The target is an MmcQ/YjbR family DNA-binding protein from Streptosporangiaceae, possibly one domain of a longer chain. Its site spans several strands and neighboring loops, where aromatic side chains lie among basic and small polar ones.

Target sequence: MNEDEFTRHALSLPEVEQTTAYGPWGFALKVRGKSFAFIAMDGDVAHVKATREEQAAWAAEDPAAFEPSYSAGRFGWVLVRLPRADSGDVRELLTEAWRLTAPKRLLPKLSDADL

Starting binder, a nanobody: QVQLVESGGGSVQPGESLRLSCQASGRPFLFISVAWYRQAPGKQRELVARILDGGSTNYGDSAWGRFTISRDNTRNTVYLQMTSLNVEDTAVYYCNGLFFDEETENDFENYWGRGTQVTVSS

Modelled complex:
């Protein structure tokens, strides 16, 4: 997975916006003003929101690609090493991050978009 | 609310050193990453140094080899140690921080400090 593929998938989800409001740190992917993913400035590392249970599962299955984020990891955020991560896994992680973050009324739009 | 306060600026002669501090205070949050920028009159703001929450550092071209960024997580403070200062280092130095809101657990916030003046003159 690379930065372009990551960003393209996230932007394909309902009402996702990319922002650069974080100055030198990179950019966020938001739905209705809330972040569910963040790409670091160098583009090789991303941070994706998950539950603590999902975070642990990802880190156990592929520790070379997934680990708890350094600071936000205690809240379930996953650090993703994009060059090492399977594209299908990252797309799944992103879709679940969006699902965790989006207002409930948007969830039906995801079912239509994923086909 | 969260505030970033820079300190340690002042007037020095060429070849001298200064240590800048950037301290975060306010409501509870995680202090994620910090960068130092500078802006001289008539120039664009430029990166001096940054430190990420994993400990990785990056330096701008003008700072490389002379400045060191470091972090004290127990005090929510980041330092910029500047050595071998010259007149071209005269600028306002700004701290920029990335923070995570502990209460919402999904909001990242970005704050600028007001800056501290560094003047290098003979």
């Amino acid at each position: 997975m690379n930065e372009d593929e990551f960003t393209r998938h996230a932007l394909s989800l309902p009402e996702v916006e990319q922002t650069t409001a974080y100055g030198p740190w990179g950019f966020a992917l938001k739905v209705r003003g809330k972040s569910f993913a963040f790409i670091a400035m160098d583009g090789d590392v991303a941070h994706v929101k998950a539950t603590r249970e999902e975070q642990a599962a990802w880190a156990a299955e592929d520790p070379a690609a997934f680990e708890p984020s350094y600071s936000a990891g205690r809240f379930g955020w996953v650090l993703v090493r994009l060059p090492r991560a399977d594209s299908g896994d990252v797309r799944e992680l992103l879709t679940e991050a969006w699902r965790l973050t989006a207002p409930k009324r948007l969830l039906p739009k995801l079912s239509d978009a994923d086909l | 609310q969260v505030q970033l306060v820079e300190s340690g600026g002042g007037s020095v002669q060429p070849g001298e050193s200064l240590r800048l501090s950037c301290q975060a205070s306010g409501r509870p949050f995680l202090f994620i990453s910090v960068a130092w920028y500078r802006q001289a009159p008539g120039k664009q703001r430029e990166l001096v140094a940054r430190i990420l929450d994993g400990g990785s550092t990056n330096y701008g071209d003008s700072a490389w080899g002379r400045f060191t960024i470091s972090r004290d997580n127990t005090r929510n403070t980041v330092y910029l140690q500047m050595t071998s200062l010259n007149v071209e280092d005269t600028a306002v130095y700004y701290c920029n921080g990335l923070f995570f809101d502990e209460e919402t657990e999904n909001d990242f916030e970005n704050y600028w400090g007001r800056g501290t003046q560094v003047t290098v003159s003979s």

Residues are numbered sequentially along each chain, without an antibody numbering scheme. All structures and effects described here come from computation, and none from experiment. Each mutant is compared with the template, the best design up to that point.

The first mutant combines L30E, R50S and L98I. In the starting binder, L30 of CDR1 rests on target S71, and L98 of CDR3 on target Y22 and W25. R50 of CDR2 lies against target W25 and M41 and hydrogen-bonds to the backbone of P24. The mutant's predicted affinity for the target decreases, and the template stays. No reliable pose emerges, and the loss cannot be assigned to any one substitution.

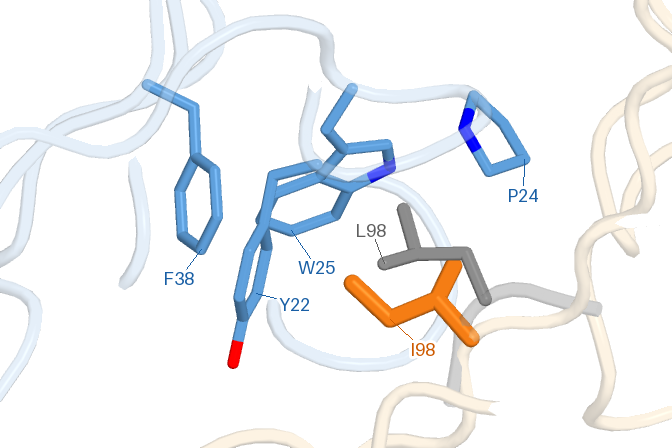
L98I beside target Y22, P24, W25 and F38, with the old side chain gray, the new one orange and target residues blue. These views use one predicted model apiece and draw its polar contacts as dashes; only those that persist from model to model count as bonds in the text.

L30R, L98Q and F108G are introduced together. Binder L30 and L98 start with the same partners, while F108 of CDR3 touches target Y22 and W77 and hydrogen-bonds to Y22 through its backbone. The set yields a much looser predicted binder and is dropped. Its placement is uncertain, though stripping nonpolar surface from an aromatic site is a plausible cost.

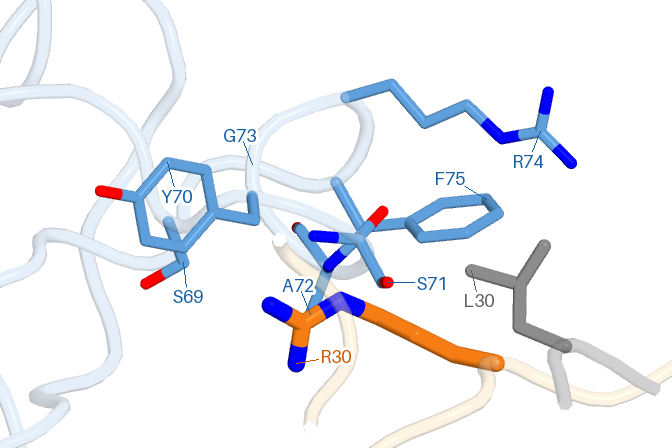
L30R near target Y70, S71, A72 and R74, with the mutant laid onto the earlier pose.

F108Y alone adds a hydroxyl to the binder ring that meets target Y22 and W77. The mutant is predicted to bind worse than the template, which is kept. Without a dependable pose, the contacts offer no explanation.

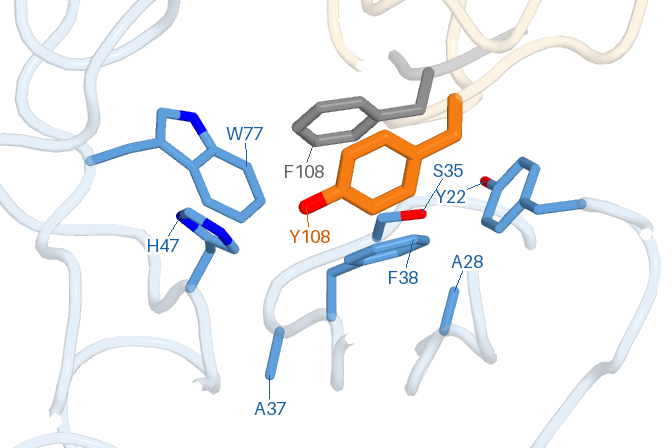
F108Y near target Y22, S35, F38 and W77, with the mutant laid onto the earlier pose.

S33N changes a CDR1 serine that lies against target W25. Predicted affinity increases, and this mutant becomes the template. N33 still touches W25, although binder L52 loses its contact there. Binder D53 now reaches target Y70, and binder D107 and N110 form hydrogen bonds to target S35 and the G23 backbone, respectively. The benefit may therefore come from a resettling of the wider interface.

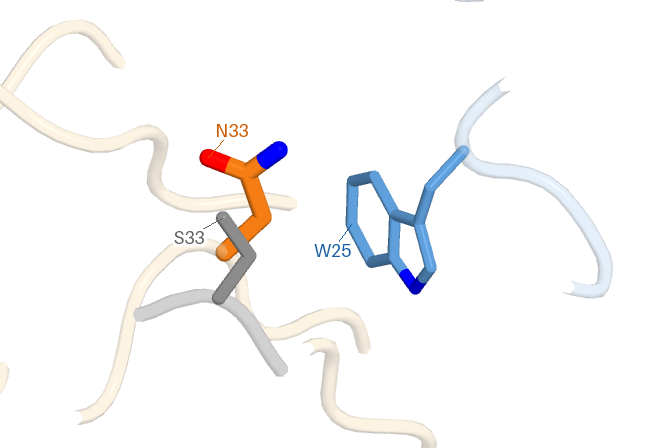
S33N beside target W25.

The next mutant carries I32M, V34A and N110D. In CDR1, I32 only grazes target S71 and V34 only grazes target W25. In CDR3, N110 touches target Y22 and hydrogen-bonds to the G23 backbone. The combination yields a tighter predicted binder, and all three substitutions are carried forward. M32 and A34 remain marginal, while D110 keeps the old interactions and also fits against G23. Binder N106 gains contact with target K34 and a backbone hydrogen bond to S35, which binder D107 releases. The backbone of binder E105 bonds to target W77. A better-seated CDR3 may be responsible, but no single substitution can be credited.

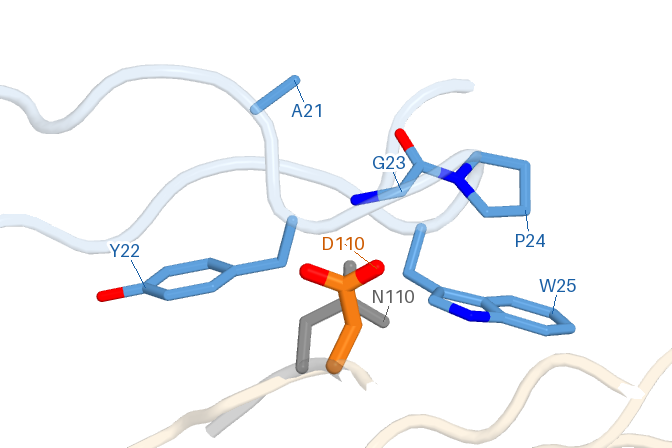
N110D beside target Y22, G23, P24 and W25.

F108Y is now made in this template, where binder F108 nestles among target Y22, S35, F38 and W77. The mutant is a worse binder by prediction and is set aside. Y108 retains F38 and W77 and makes a backbone hydrogen bond to Y22, but no longer packs against Y22 or S35. Both single F108Y mutants suggest that this largely aromatic pocket accommodates a hydroxyl poorly.

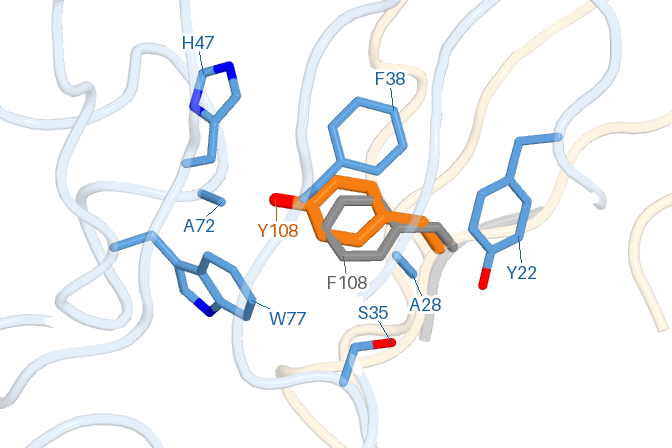
F108Y among target Y22, S35, F38 and W77.

D110G removes the binder side chain that lies against target Y22 and G23 and bonds to the G23 backbone. Computed affinity decreases, so D110 stays. Glycine hardly reaches Y22, the hydrogen bond disappears, and binder F108 loses target S35. The aspartate probably helps hold this end of CDR3 in place, a task ill suited to flexible glycine.

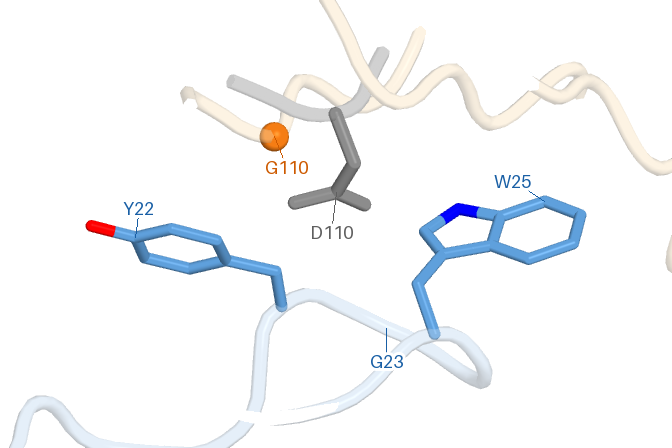
D110G beside target Y22, G23 and W25.

D53N neutralizes a CDR2 aspartate that rests on target Y70 and S71 and hydrogen-bonds to both the side chain and backbone of S71. The substitution yields a far looser binder in the model and is rejected. N53 bonds to target H47 instead, and binder N73 makes a backbone hydrogen bond to target Y70. Binder Y37, N96 and D110 lose their interactions with target P24, W25 and Y22, respectively. A carboxylate accepts hydrogen bonds at both oxygens, whereas an amide trades one for a donor. That difference may be enough to release the S71 loop and disturb distant contacts.

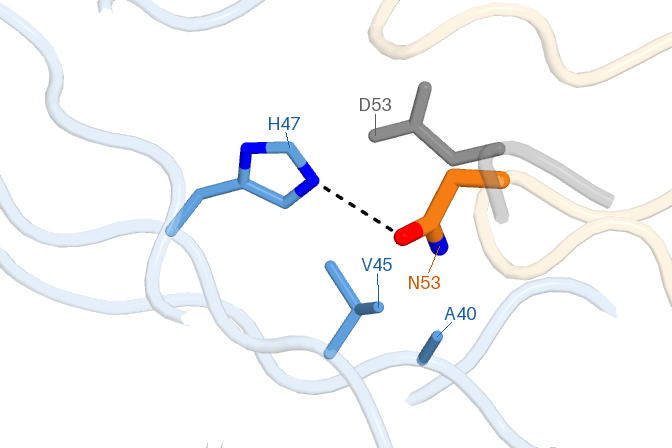
D53N near target A40, V45 and H47, with the old binder laid onto the new pose.

N106R replaces a CDR3 asparagine that touches target K34 and S35 and forms backbone hydrogen bonds with S35. The mutant is predicted to be about as good a binder as the template, which keeps N106. Arginine bonds to the target's S35 backbone and to T101, and lies against T101 and K49. Its positive charge near that of K49 may cancel the value of the added reach.

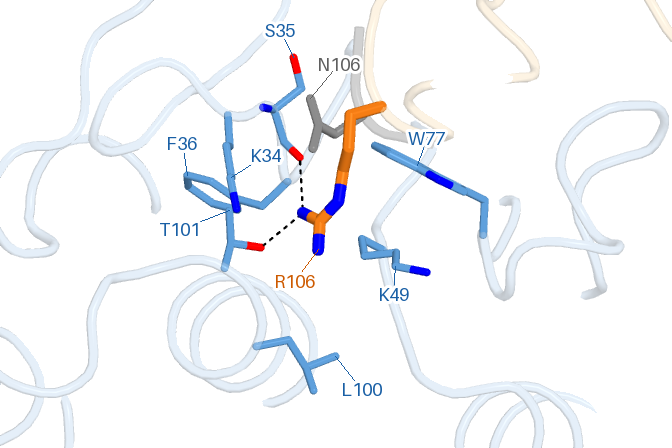
N106R near target K34, S35, K49 and T101.

L98I is next made alone, at a binder leucine lying against target Y22, W25 and F38. Predicted affinity decreases sharply, and the leucine is retained. No trustworthy pose is found. Because the two side chains are isomers, shape is the likely issue: isoleucine branches closer to the backbone and may fit poorly among the rings.

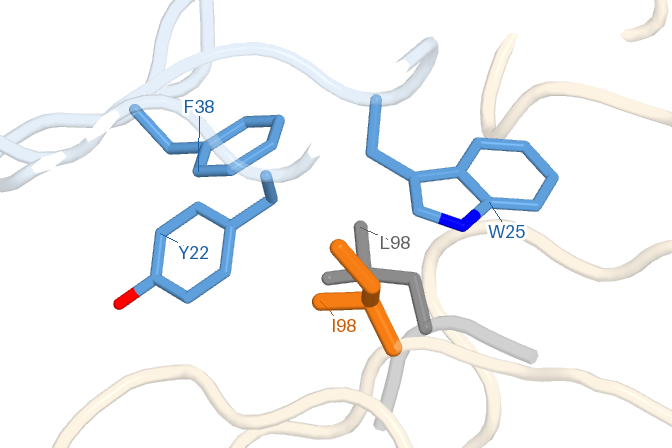
L98I among target Y22, W25 and F38.

L30S shortens the CDR1 residue resting on target S71. It yields a tighter predicted binder, which becomes the template. S30 still touches S71, and binder M32 now meets target H47. A small polar residue may suit this loop edge and let CDR1 settle closer. The earlier glutamate and arginine came with other substitutions, so they say little about this position itself.

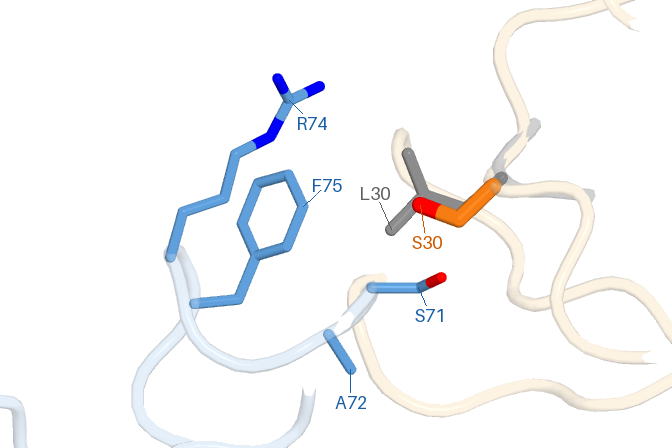
L30S beside target S71, A72, R74 and F75.

N96L replaces the CDR3 asparagine that hydrogen-bonds to target W25. The mutant is modelled as a far worse binder than the template and is discarded. Leucine lies against target P24 and W25 but cannot make the hydrogen bond. Binder L98 and F108 gain interactions with target Y22, while D110 loses its packing on G23. The added nonpolar contact apparently cannot replace a polar partner for the tryptophan.

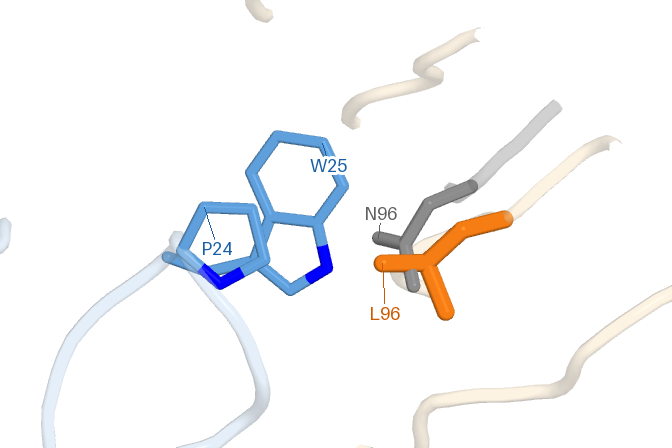
N96L beside target P24 and W25.

F100I alters the CDR3 ring that covers target A72, F75 and W77. Predicted affinity decreases, leaving the template unchanged. I100 keeps A72 and W77 but misses F75. Binder E105 gains a salt bridge with target K49, while binder N106 loses target K34. The smaller side chain seems unable to span the whole patch.

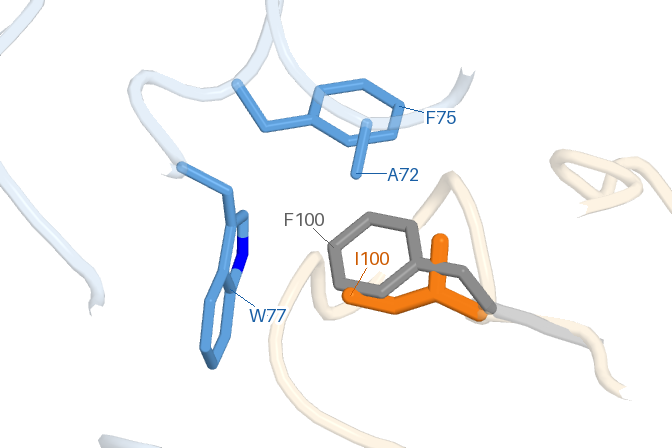
F100I beside target A72, F75 and W77.

F100L puts leucine in place of the same ring, against the same target residues. It yields a looser computed binder, and F100 stays. L100 reaches only W77. Binder S30 and F31 gain hydrogen bonds to target S71, and the E105 salt bridge with target K49 appears again. Together, the two mutants suggest that a broad aromatic face is worth more here than these polar gains.

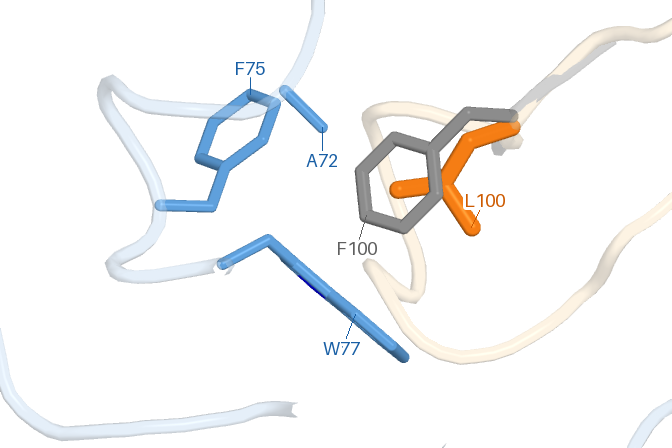
F100L beside target A72, F75 and W77.

A34V, G54Y and F108Y are combined. Binder A34 just brushes target W25, G54 of CDR2 just brushes target Y70, and F108 sits among target Y22, S35, F38 and W77. The mutant is expected to bind far worse than the template and is not kept. V34 remains marginal, Y54 meets target Y70 and L79, and Y108 retains only W77. Binder L98 gains target Y22, but N106 and D110 lose their packing on target K34 and G23. F108Y probably contributes, given its behavior alone, though the three effects cannot be separated.

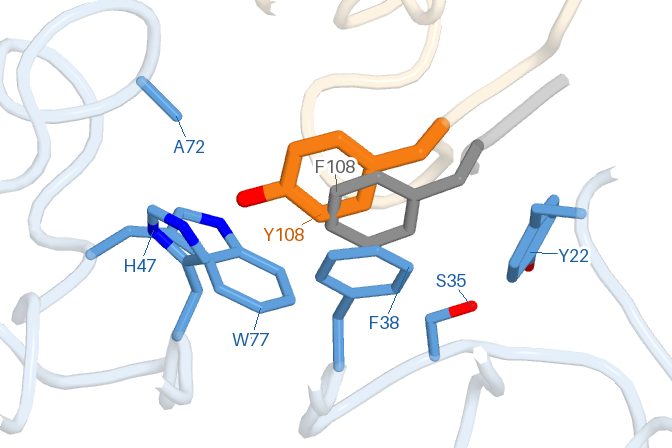
F108Y among target Y22, S35, F38 and W77.

N96D places a charge on the binder residue that hydrogen-bonds to target W25. Modelled affinity decreases, and N96 is retained. Aspartate preserves the bond and lies against target P24 and W25, while binder L52, which touches W25 in this template, loses that contact. Keeping the bond may explain why the loss is smaller than with leucine, and partly burying a charge may explain why there is still a loss.

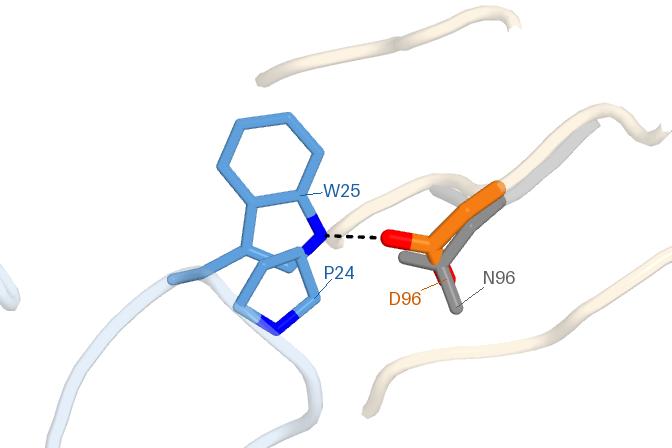
N96D beside target P24 and W25.

A35V, R50T and N96Q all change binder residues around target W25: A35 of CDR1 and R50 lie against it, and N96 hydrogen-bonds to it. Together they yield a much looser predicted binder, and the template stands. The pose shifts, and none of the new residues holds a stable target contact. Binder N33 and L52 leave W25, and M32 leaves target H47. Instead, L52 meets target P24, and binder F31 meets target S71 and R74. The arrangement around W25 appears to be disrupted, though no one substitution can be blamed.

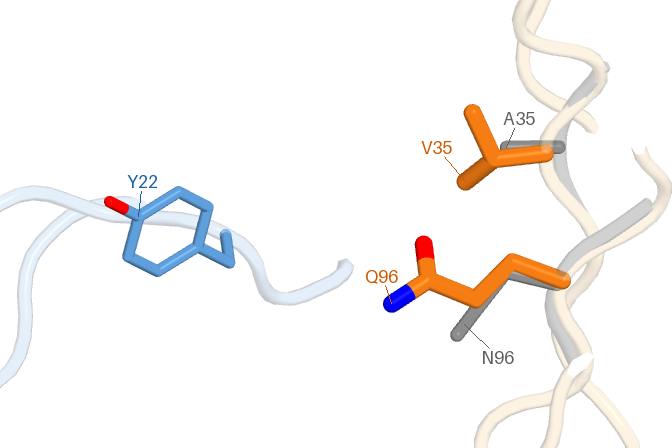
N96Q and A35V with target Y22, the old binder laid onto the new pose.

The best design overall carries L30S, I32M, S33N, V34A and N110D. It is predicted to bind far better than the starting nanobody, and its interface is modelled with confidence.

Final sequence: QVQLVESGGGSVQPGESLRLSCQASGRPFSFMNAAWYRQAPGKQRELVARILDGGSTNYGDSAWGRFTISRDNTRNTVYLQMTSLNVEDTAVYYCNGLFFDEETENDFEDYWGRGTQVTVSS

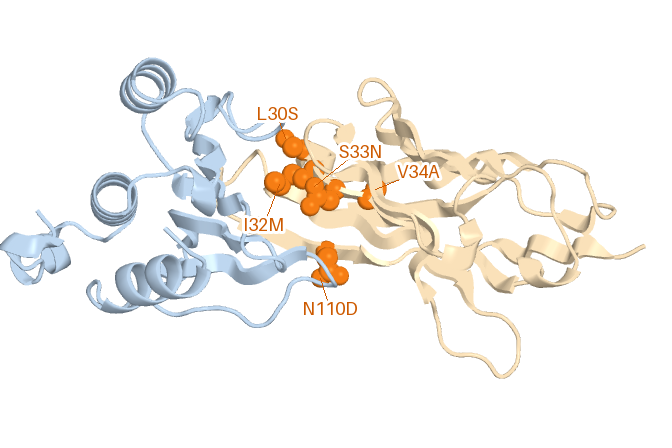
The final complex, with the target pale blue, the binder pale orange and side chains that differ from the start as orange spheres.

The predictions favor a binder that surrounds target W25 and supplies it with a neutral hydrogen-bond partner. Binder N96 is that partner, with N33, A35, R50, L52 and L98 lying against the tryptophan. The target's other aromatic surfaces favor closely matched nonpolar shapes: leucine at binder position 98, phenylalanine at 100 against A72, F75 and W77, and phenylalanine at 108 among Y22, F38 and W77.

At the edges, the models favor aspartate at binder position 53 for the target's S71 loop and a small serine at 30 beside it. Position 110 benefits from a side chain that bonds to the target's G23 backbone, as aspartate does, while 106 accepts asparagine or arginine. The salt bridge from binder E102 to target R74 is present in the starting and final designs, but its value is untested. The predictions argue against leucine or aspartate at binder position 96, isoleucine at 98, isoleucine or leucine at 100, tyrosine at 108, glycine at 110 and asparagine at 53. Several of these changes look conservative, yet this target appears sensitive to a single hydroxyl, branch point or charge.